Mutations in a nanobody designed against a Eubacteriales molybdopterin oxidoreductase

Target, molybdopterin oxidoreductase from Eubacteriales (possibly a single domain of it): MKELICIVCPKGCHLKVDEENGCAVTGNGCPRGAEYGKNELLHPTRVLTSTVKVAGGLHRRLPVKTSAPIPKGMLFEAVRLLDEVRLEAPVKAGQVVVPNVLGTGADIVATRSMEKAR

Starting nanobody, numbered sequentially rather than by an antibody scheme: QVQLQESGGGLVQAGGSLRLSCAASERLSSFSIMGWFRQGPGKEREFAAAIILSLAFPYYADSVKGRFTISRDNDKNTVYLQMNSLKPDDTAVYYCAARRNLGGRNWFYPEGMDYWGQGTQVTVSS

This is the structural model for those sequences.
């Protein structure tokens, strides 16, 4: 049994979610609270931040992130995929590094620019 | 010099199936991505499917999702495109493409690929 506070309305219902019985929700004051409680346990998402390799730049690696949260269960594979990335300087902040990472609809984007080394 | 050779194209009735093959002159592990683009009559070359080779992770264009399956055989240095439930709109020259490095250029566009095959014709009759 997992407990959480519903944020769907100002009432702040204290929800109980039965992880072992289809994530059945009790304690909700409306149907939207039941949906909220179930969704929070079933479909967690996270923004991934990491680094990727860069050739010819001032530094050897560049920070990146997902443009939107991606399913938590995909983070390990996304990190492994990023180990294969090889960028060439220069790189602009916001540049798409990996489009539609692992079919999520989110991109991996550069969070900083990097100038070309001379 | 990288060579990509497509095979398996032909004429098929609507609702039918074909399997395309793309044999690479190098081990598949030397590429990050391989995939298929197609060019219908009077149209631009468009993305159909790709696979991230290290993970065997597939991508599909919306127009083919659920009907096409991309796969690989590392021992044969070959990528396959299984095409089921074919429609007349699937009629096109299908090109195999490959890319060495992941990241930077967008592989959903032809400009994002490094190497190309010569293409194989798929014709779907009504």
């Amino acid at each position: 049994m997992k407990e959480l506070i519903c944020i769907v309305c100002p009432k702040g219902c204290h929800l109980k979610v039965d992880e072992e019985n289809g994530c059945a929700v009790t304690g909700n004051g409306c149907p939207r609270g039941a949906e909220y409680g179930k969704n929070e346990l079933l479909h967690p998402t996270r923004v991934l931040t990491s680094t990727v390799k860069v050739a010819g730049g001032l530094h050897r690696r560049l920070p990146v992130k997902t443009s939107a949260p991606i399913p938590k269960g995909m983070l390990f594979e996304a990190v492994r995929l990023l180990d294969e990335v090889r960028l060439e300087a220069p790189v602009k902040a916001g540049q798409v590094v990996v489009p539609n990472v692992l079919g999520t609809g989110a991109d991996i984007v550069a969070t900083r620019s990097m100038e070309k080394a001379r | 010099q990288v060579q990509l050779q497509e095979s398996g194209g032909g004429l098929v009735q609507a609702g039918g199936s074909l399997r395309l093959s793309c044999a690479a002159s190098e081990r598949l592990s030397s590429f990050s991505i391989m995939g298929w683009f197609r060019q219908g009559p009077g149209k631009e070359r468009e993305f159909a499917a790709a696979i991230i080779l290290s993970l065997a992770f597939p991508y599909y264009a919306d127009s083919v999702k659920g009907r096409f399956t991309i796969s690989r055989d590392n021992d044969k240095n070959t990528v396959y495109l299984q095409m089921n439930s074919l429609k007349p709109d699937d009629t096109a020259v299908y090109y195999c493409a490959a890319r060495r490095n992941l990241g930077g250029r967008n592989w959903f566009y032809p400009e994002g690929m490094d190497y190309w095959g010569q293409g194989t014709q798929v014709t779907v009759s009504s």

Every structure and outcome here came from computational prediction, and none from an assay.

L102K was a large predicted loss for binding. The binder's L102, in CDR3, had rested against target L81, E84 and V85 and shared a backbone hydrogen bond with target R86. The lysine mutant could not be placed reliably on the target. Despite the nearby glutamate, this patch probably suited a hydrophobic side chain better than a charged one. The starting design remained the template.

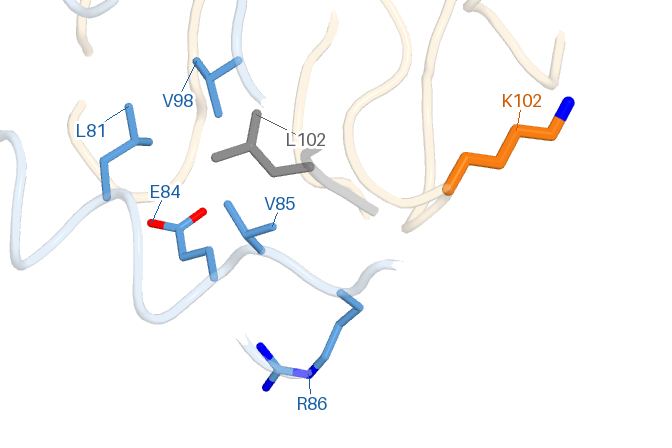
L102K overlaid on the earlier design's pose, with the old side chain in gray, the new one in orange and target L81, E84, V85, R86 and V98 in blue. Each close-up shows one of several predicted models, with close polar atoms joined by dashes; the text goes by what most predictions agree on, which may be fewer bonds.

With F31L, the binder was predicted to bind the target more readily. Neither phenylalanine nor leucine at this CDR1 position kept up any contact with the target, so the contacts did not explain the gain. The smaller side chain may have influenced how the binding loops settled. This mutant became the template.

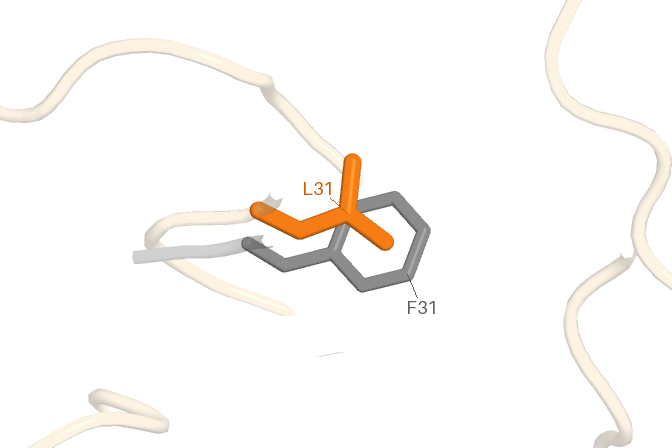
F31L, with no target residue near enough to be shown.

The Y59D mutant was expected to bind far less avidly than the template. The binder's Y59, in CDR2, had hydrogen-bonded to the backbone of target N100 and L102 while lying against N100. With aspartate, the modelled complex became uncertain. The short, charged side chain presumably could neither reach those backbone groups nor replace the ring's surface, and the mutation was dropped.

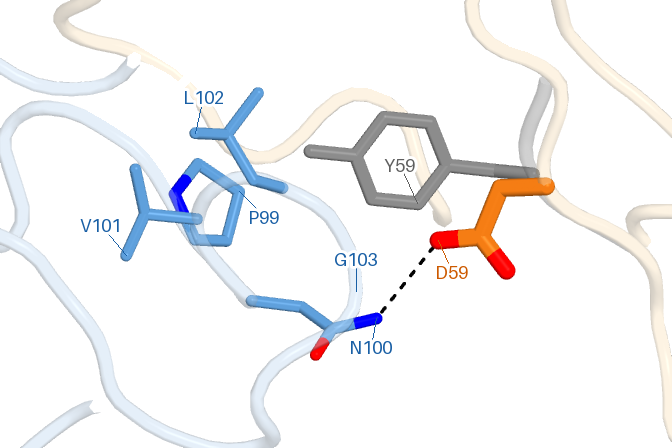
Y59D beside the target loop from P99 to G103.

F57V was a large loss for predicted binding. The binder's F57, also in CDR2, had laid its ring over L102 and G103 in a target loop, and the valine mutant had no dependable binding geometry. Glycine leaves the backbone exposed for a flat ring to cover, which a short, branched valine would probably do poorly. The template kept F57.

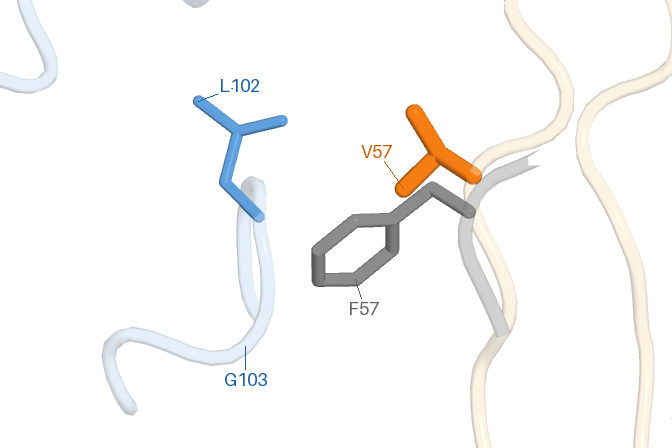
F57V with target L102 and G103.

Carrying F57Y, the binder was predicted to bind much less readily. Tyrosine preserved the ring that had covered target L102 and G103, yet no trustworthy complex emerged. The only addition was a hydroxyl, which suggested that the site lacked either room or a hydrogen-bonding partner for it. This mutation was also set aside.

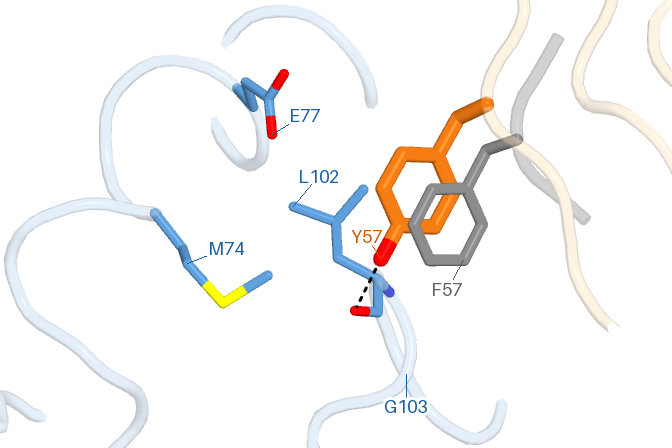
F57Y with target M74, E77, L102 and G103.

The L102V mutant was expected to bind far less avidly than the template. Valine in CDR3 still touched target L81 and V85, but the contact with target E84 and the backbone hydrogen bond to target R86 were gone. Being hydrophobic was apparently not enough: valine is one carbon shorter and branches next to the backbone, so it may have seated the loop differently. Leucine stayed.

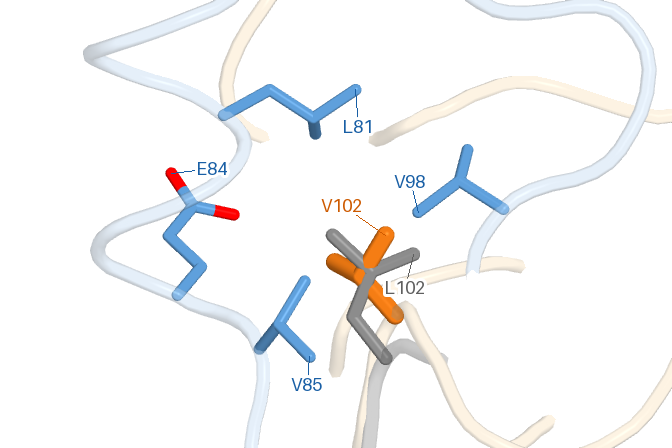
L102V with target L81, E84, V85 and V98.

R99A/W107P/E111D was a large predicted loss for binding. Of these three CDR3 residues, only W107 had made steady contact, against target V98 and P99, and the mutant's position on the target was unresolved. Proline would remove a broad aromatic surface and constrain the backbone, making it a plausible cause. However, the binder's R99 and E111 could have supported the loop from within, and no mutation was tested alone. None was kept.

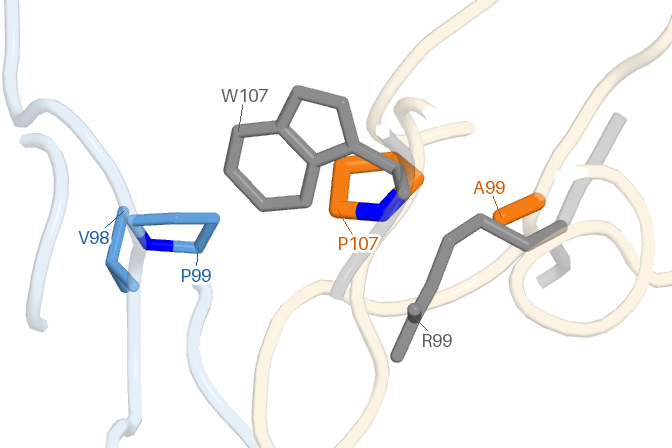
W107P and R99A from the triple mutant, with target V98 and P99.

With N101S, the binder was predicted to bind much less readily. The binder's N101, in CDR3, had only grazed target R86 in the template, and serine did the same. The contacts therefore gave no account of so large a drop, and the template was unchanged.

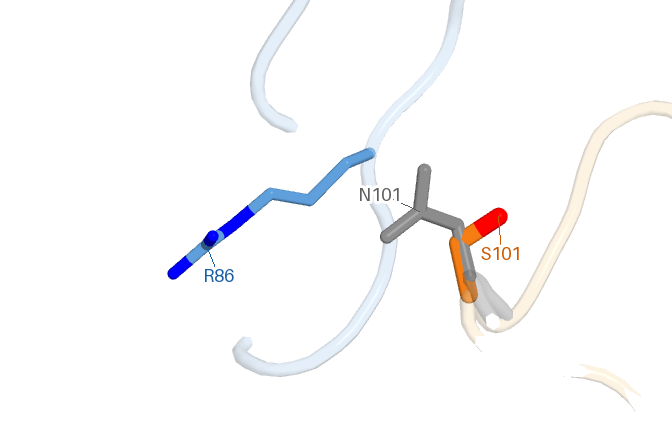
N101S next to target R86.

The N101F mutant was expected to bind about as well as the template. Phenylalanine turned the glancing contact with target R86 into a fuller one, as an aromatic ring can against arginine, but this brought no clear benefit. Set beside the serine result, it suggested that the position accepted added bulk more easily than a smaller side chain. Asparagine was retained.

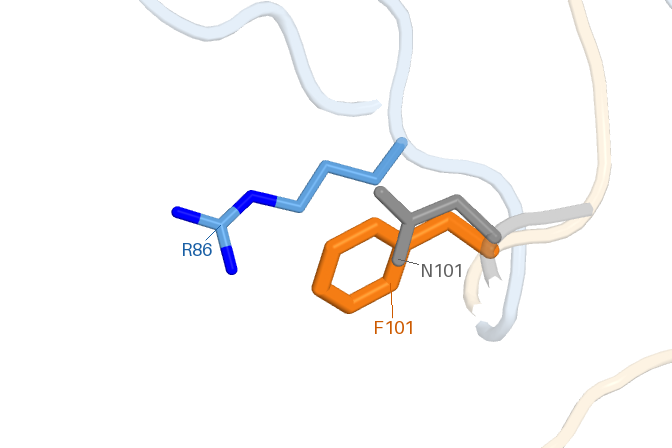
N101F next to target R86.

F57W was a large loss for predicted binding. Replacing the CDR2 phenyl ring that covered target L102 and G103 with a larger indole left no convincing bound arrangement. Together with valine and tyrosine, this pointed to a site that selected for shape, where extra aromatic surface was of no use. The mutation was discarded.

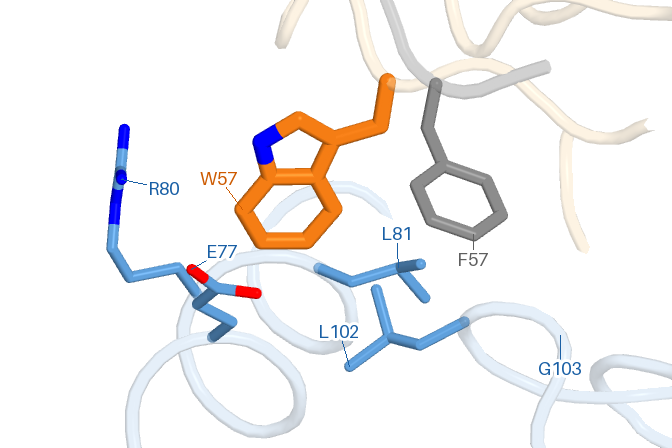
F57W with target E77, R80, L81, L102 and G103.

Given F57S, the binder was predicted to bind far less readily. Small, polar serine offered little to replace the ring over target L102 and G103, and again the complex could not be modelled with confidence. Smaller, larger and more polar replacements had all fared badly, implying a close fit for phenylalanine, which stayed in the template.

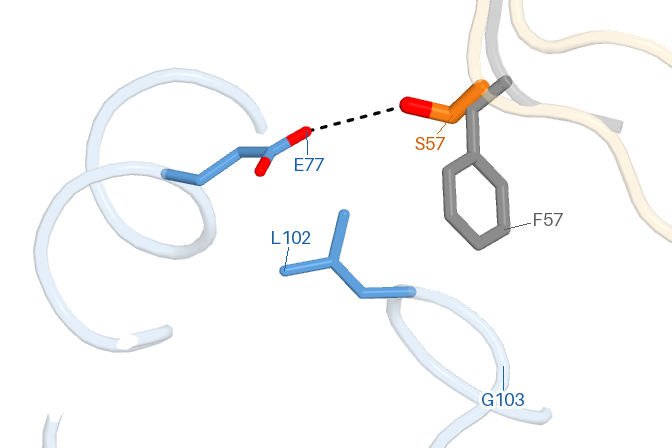
F57S with target E77, L102 and G103.

The L102T mutant was expected to bind much less avidly than the template. Where the binder's leucine had met target L81, E84 and V85, threonine gave no reliable complex. It has roughly valine's shape with a hydroxyl in place of a methyl, so it probably lacked both the reach and the nonpolar character this patch favored. It was not carried forward.

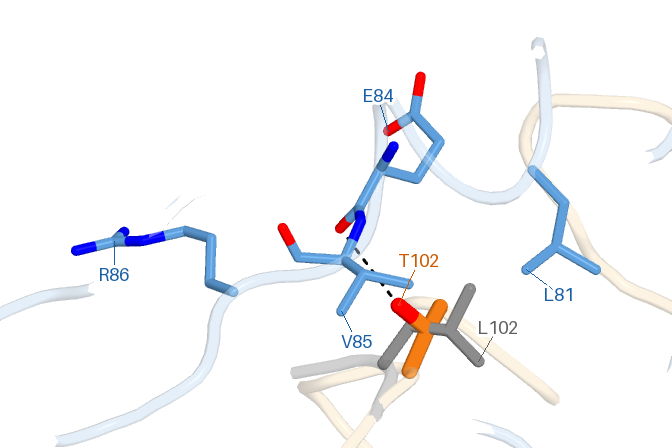
L102T with target L81, E84, V85 and R86.

L55R/A56D/R105G was a predicted gain for binding. In CDR2, the binder's L55 had leaned on L81 of the target helix. Arginine instead formed a salt bridge with target E84, lay along target R80 and hydrogen-bonded to its backbone, although this brought two positive charges close together. The binder's D56, like the alanine before it, made no lasting contact. In CDR3, G105 brushed target P99, whereas R105 had had no steady partner. The new polar contacts offered a reasonable explanation, but the credit could not be divided among the three mutations. All three entered the template.

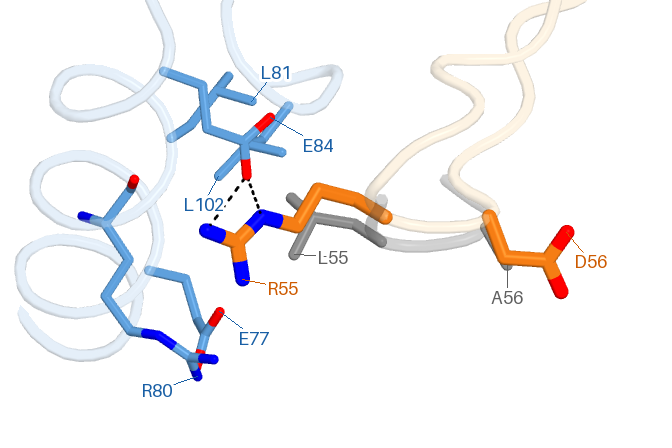
L55R and A56D from the triple mutant, with target E77, R80, L81, E84 and L102.

With L28T, the binder was predicted to bind the target much as before. This CDR1 position had no persistent target contact with either side chain. Elsewhere, the binder's R55 gained a salt bridge to target E77, while its W107 lost contact with target V98. These shifts may have offset each other or simply mattered little. The template kept L28.

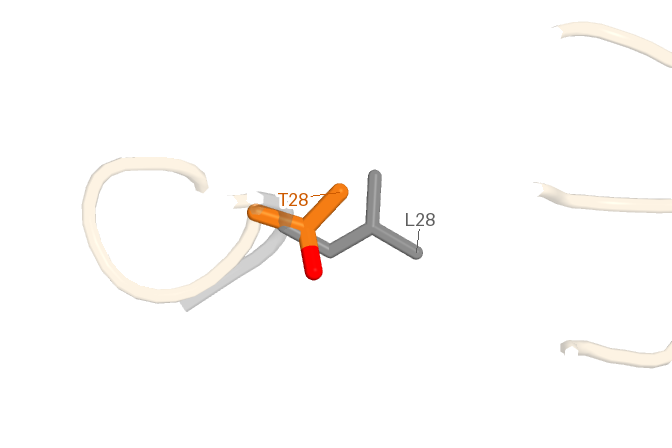
L28T, with no target residue within drawing range.

The Y109E mutant was expected to bind more avidly than the template. Neither residue at this CDR3 position steadily touched the target, so the effect appeared indirect. The binder's G105 gained a backbone-to-backbone hydrogen bond with target V96, and its R55 gained a salt bridge with target E77. Meanwhile, binder N106 lost contact with target P99, and binder F108 with target N100. Since the E77 bridge had also appeared in the neutral L28T mutant, closer backbone pairing by CDR3 seemed the likelier explanation. This mutant became the template.

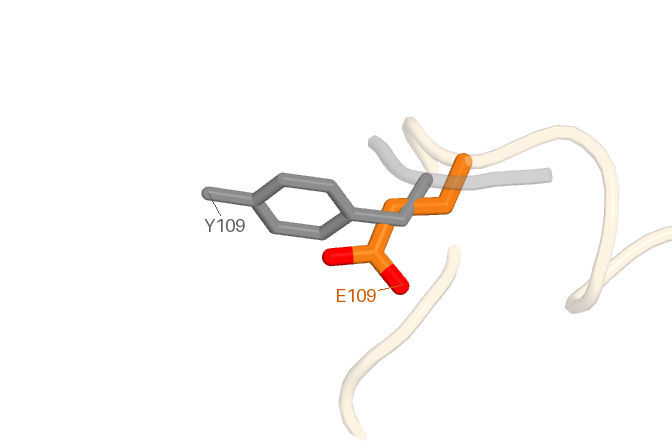
Y109E, with no target residue close enough to appear.

G103T was a large predicted loss for binding. The binder's G103, in CDR3, had lain lightly against target V85, L87 and V97. Threonine met target R86 instead, and the surrounding contacts changed. Binder G104 and G105 lost their backbone hydrogen bonds to target V97 and V96, and binder L102 came away from target L81. Binder W107 picked up target L81 and V85, evidently without making up the difference. A side chain here seemed to push the loop out of register, so glycine stayed.

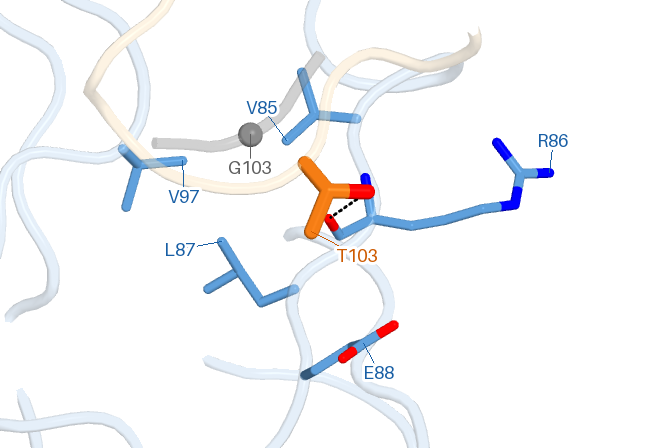
G103T with target V85, R86, L87, E88 and V97.

With G105M, the binder was predicted to bind less readily. The backbone hydrogen bond from this CDR3 position to target V96 disappeared, and methionine only skimmed target V96, V97 and P99. Binder N106 and F108 recovered their contacts with target P99 and N100, respectively, reversing part of the shift seen with Y109E. This supported the idea that close backbone pairing, allowed by glycine, was worth more than those contacts. The template was unchanged.

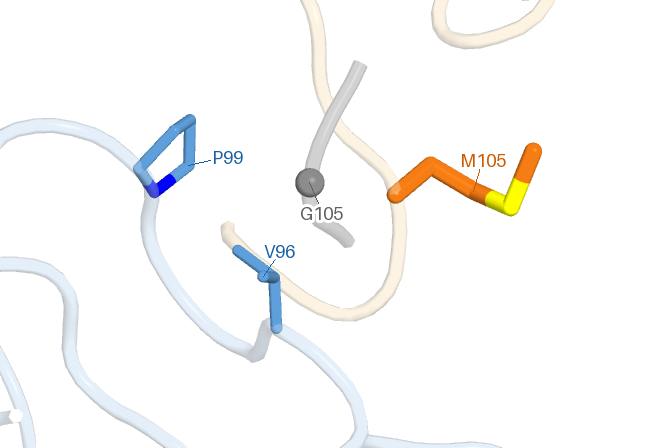
G105M with target V96 and P99.

The G103F mutant was expected to bind far less avidly than the template. Putting a ring where the binder's glycine had approached target V85, L87 and V97 left no credible bound structure, even though those neighbors are hydrophobic. As with threonine, the loop probably needed either glycine's lack of bulk or its backbone freedom. The mutation was not kept.

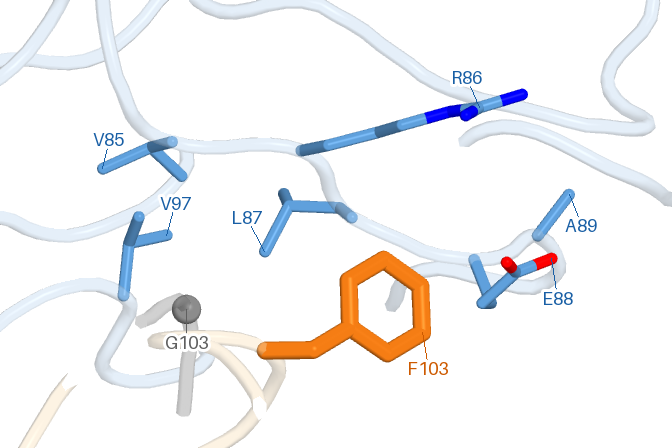
G103F overlaid on the earlier design's pose, with target V85, R86, L87, E88, A89 and V97.

The best design overall carried F31L/L55R/A56D/R105G/Y109E. It had a confidently modelled interface and was predicted to bind far better than the starting nanobody.

Final sequence: QVQLQESGGGLVQAGGSLRLSCAASERLSSLSIMGWFRQGPGKEREFAAAIILSRDFPYYADSVKGRFTISRDNDKNTVYLQMNSLKPDDTAVYYCAARRNLGGGNWFEPEGMDYWGQGTQVTVSS

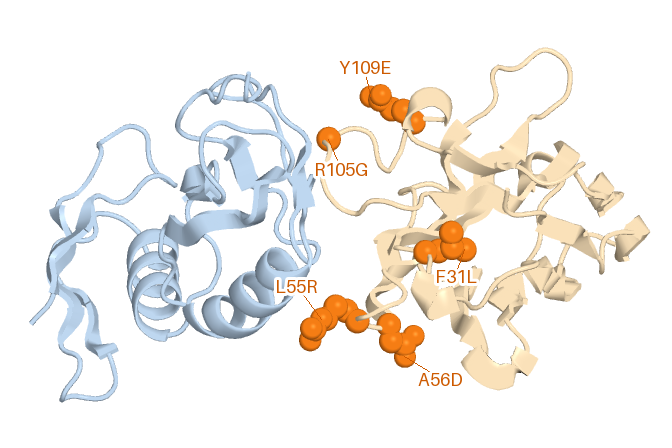
The whole final complex, with the target in pale blue, the binder in pale orange and the side chains that differ from the start as orange spheres.

Against this target, the predictions favored a binder that gripped both the helix spanning E77 to E84 and the loop from V96 to G103. On the helix side, they favored leucine at binder position 102 against target L81, E84 and V85. Binder I52 also covered target L81, and S54 hydrogen-bonded to target E84, though neither was varied. Arginine at binder position 55 paired with target E77 and E84, but its benefit was seen only alongside A56D and R105G.

Along the target loop, the predictions favored aromatic side chains and close backbone contact. Binder position 57 needed phenylalanine over target L102 and G103, and position 59 preferred tyrosine, bonded to the backbone of target N100 and L102. Binder W107 covered target V98 and P99, with F108 also on P99. Glycines at binder positions 103 to 105 appeared to let CDR3 pair with the backbone of target V96 and V97. L31 and E109 in the binder were favored without steady contacts of their own.

The changes to avoid, on these predictions, were resizing or adding polarity to binder F57, shortening or charging binder L102, putting aspartate at 59 or serine at 101, altering R99, W107 and E111 together, and adding side chains at 103 or 105.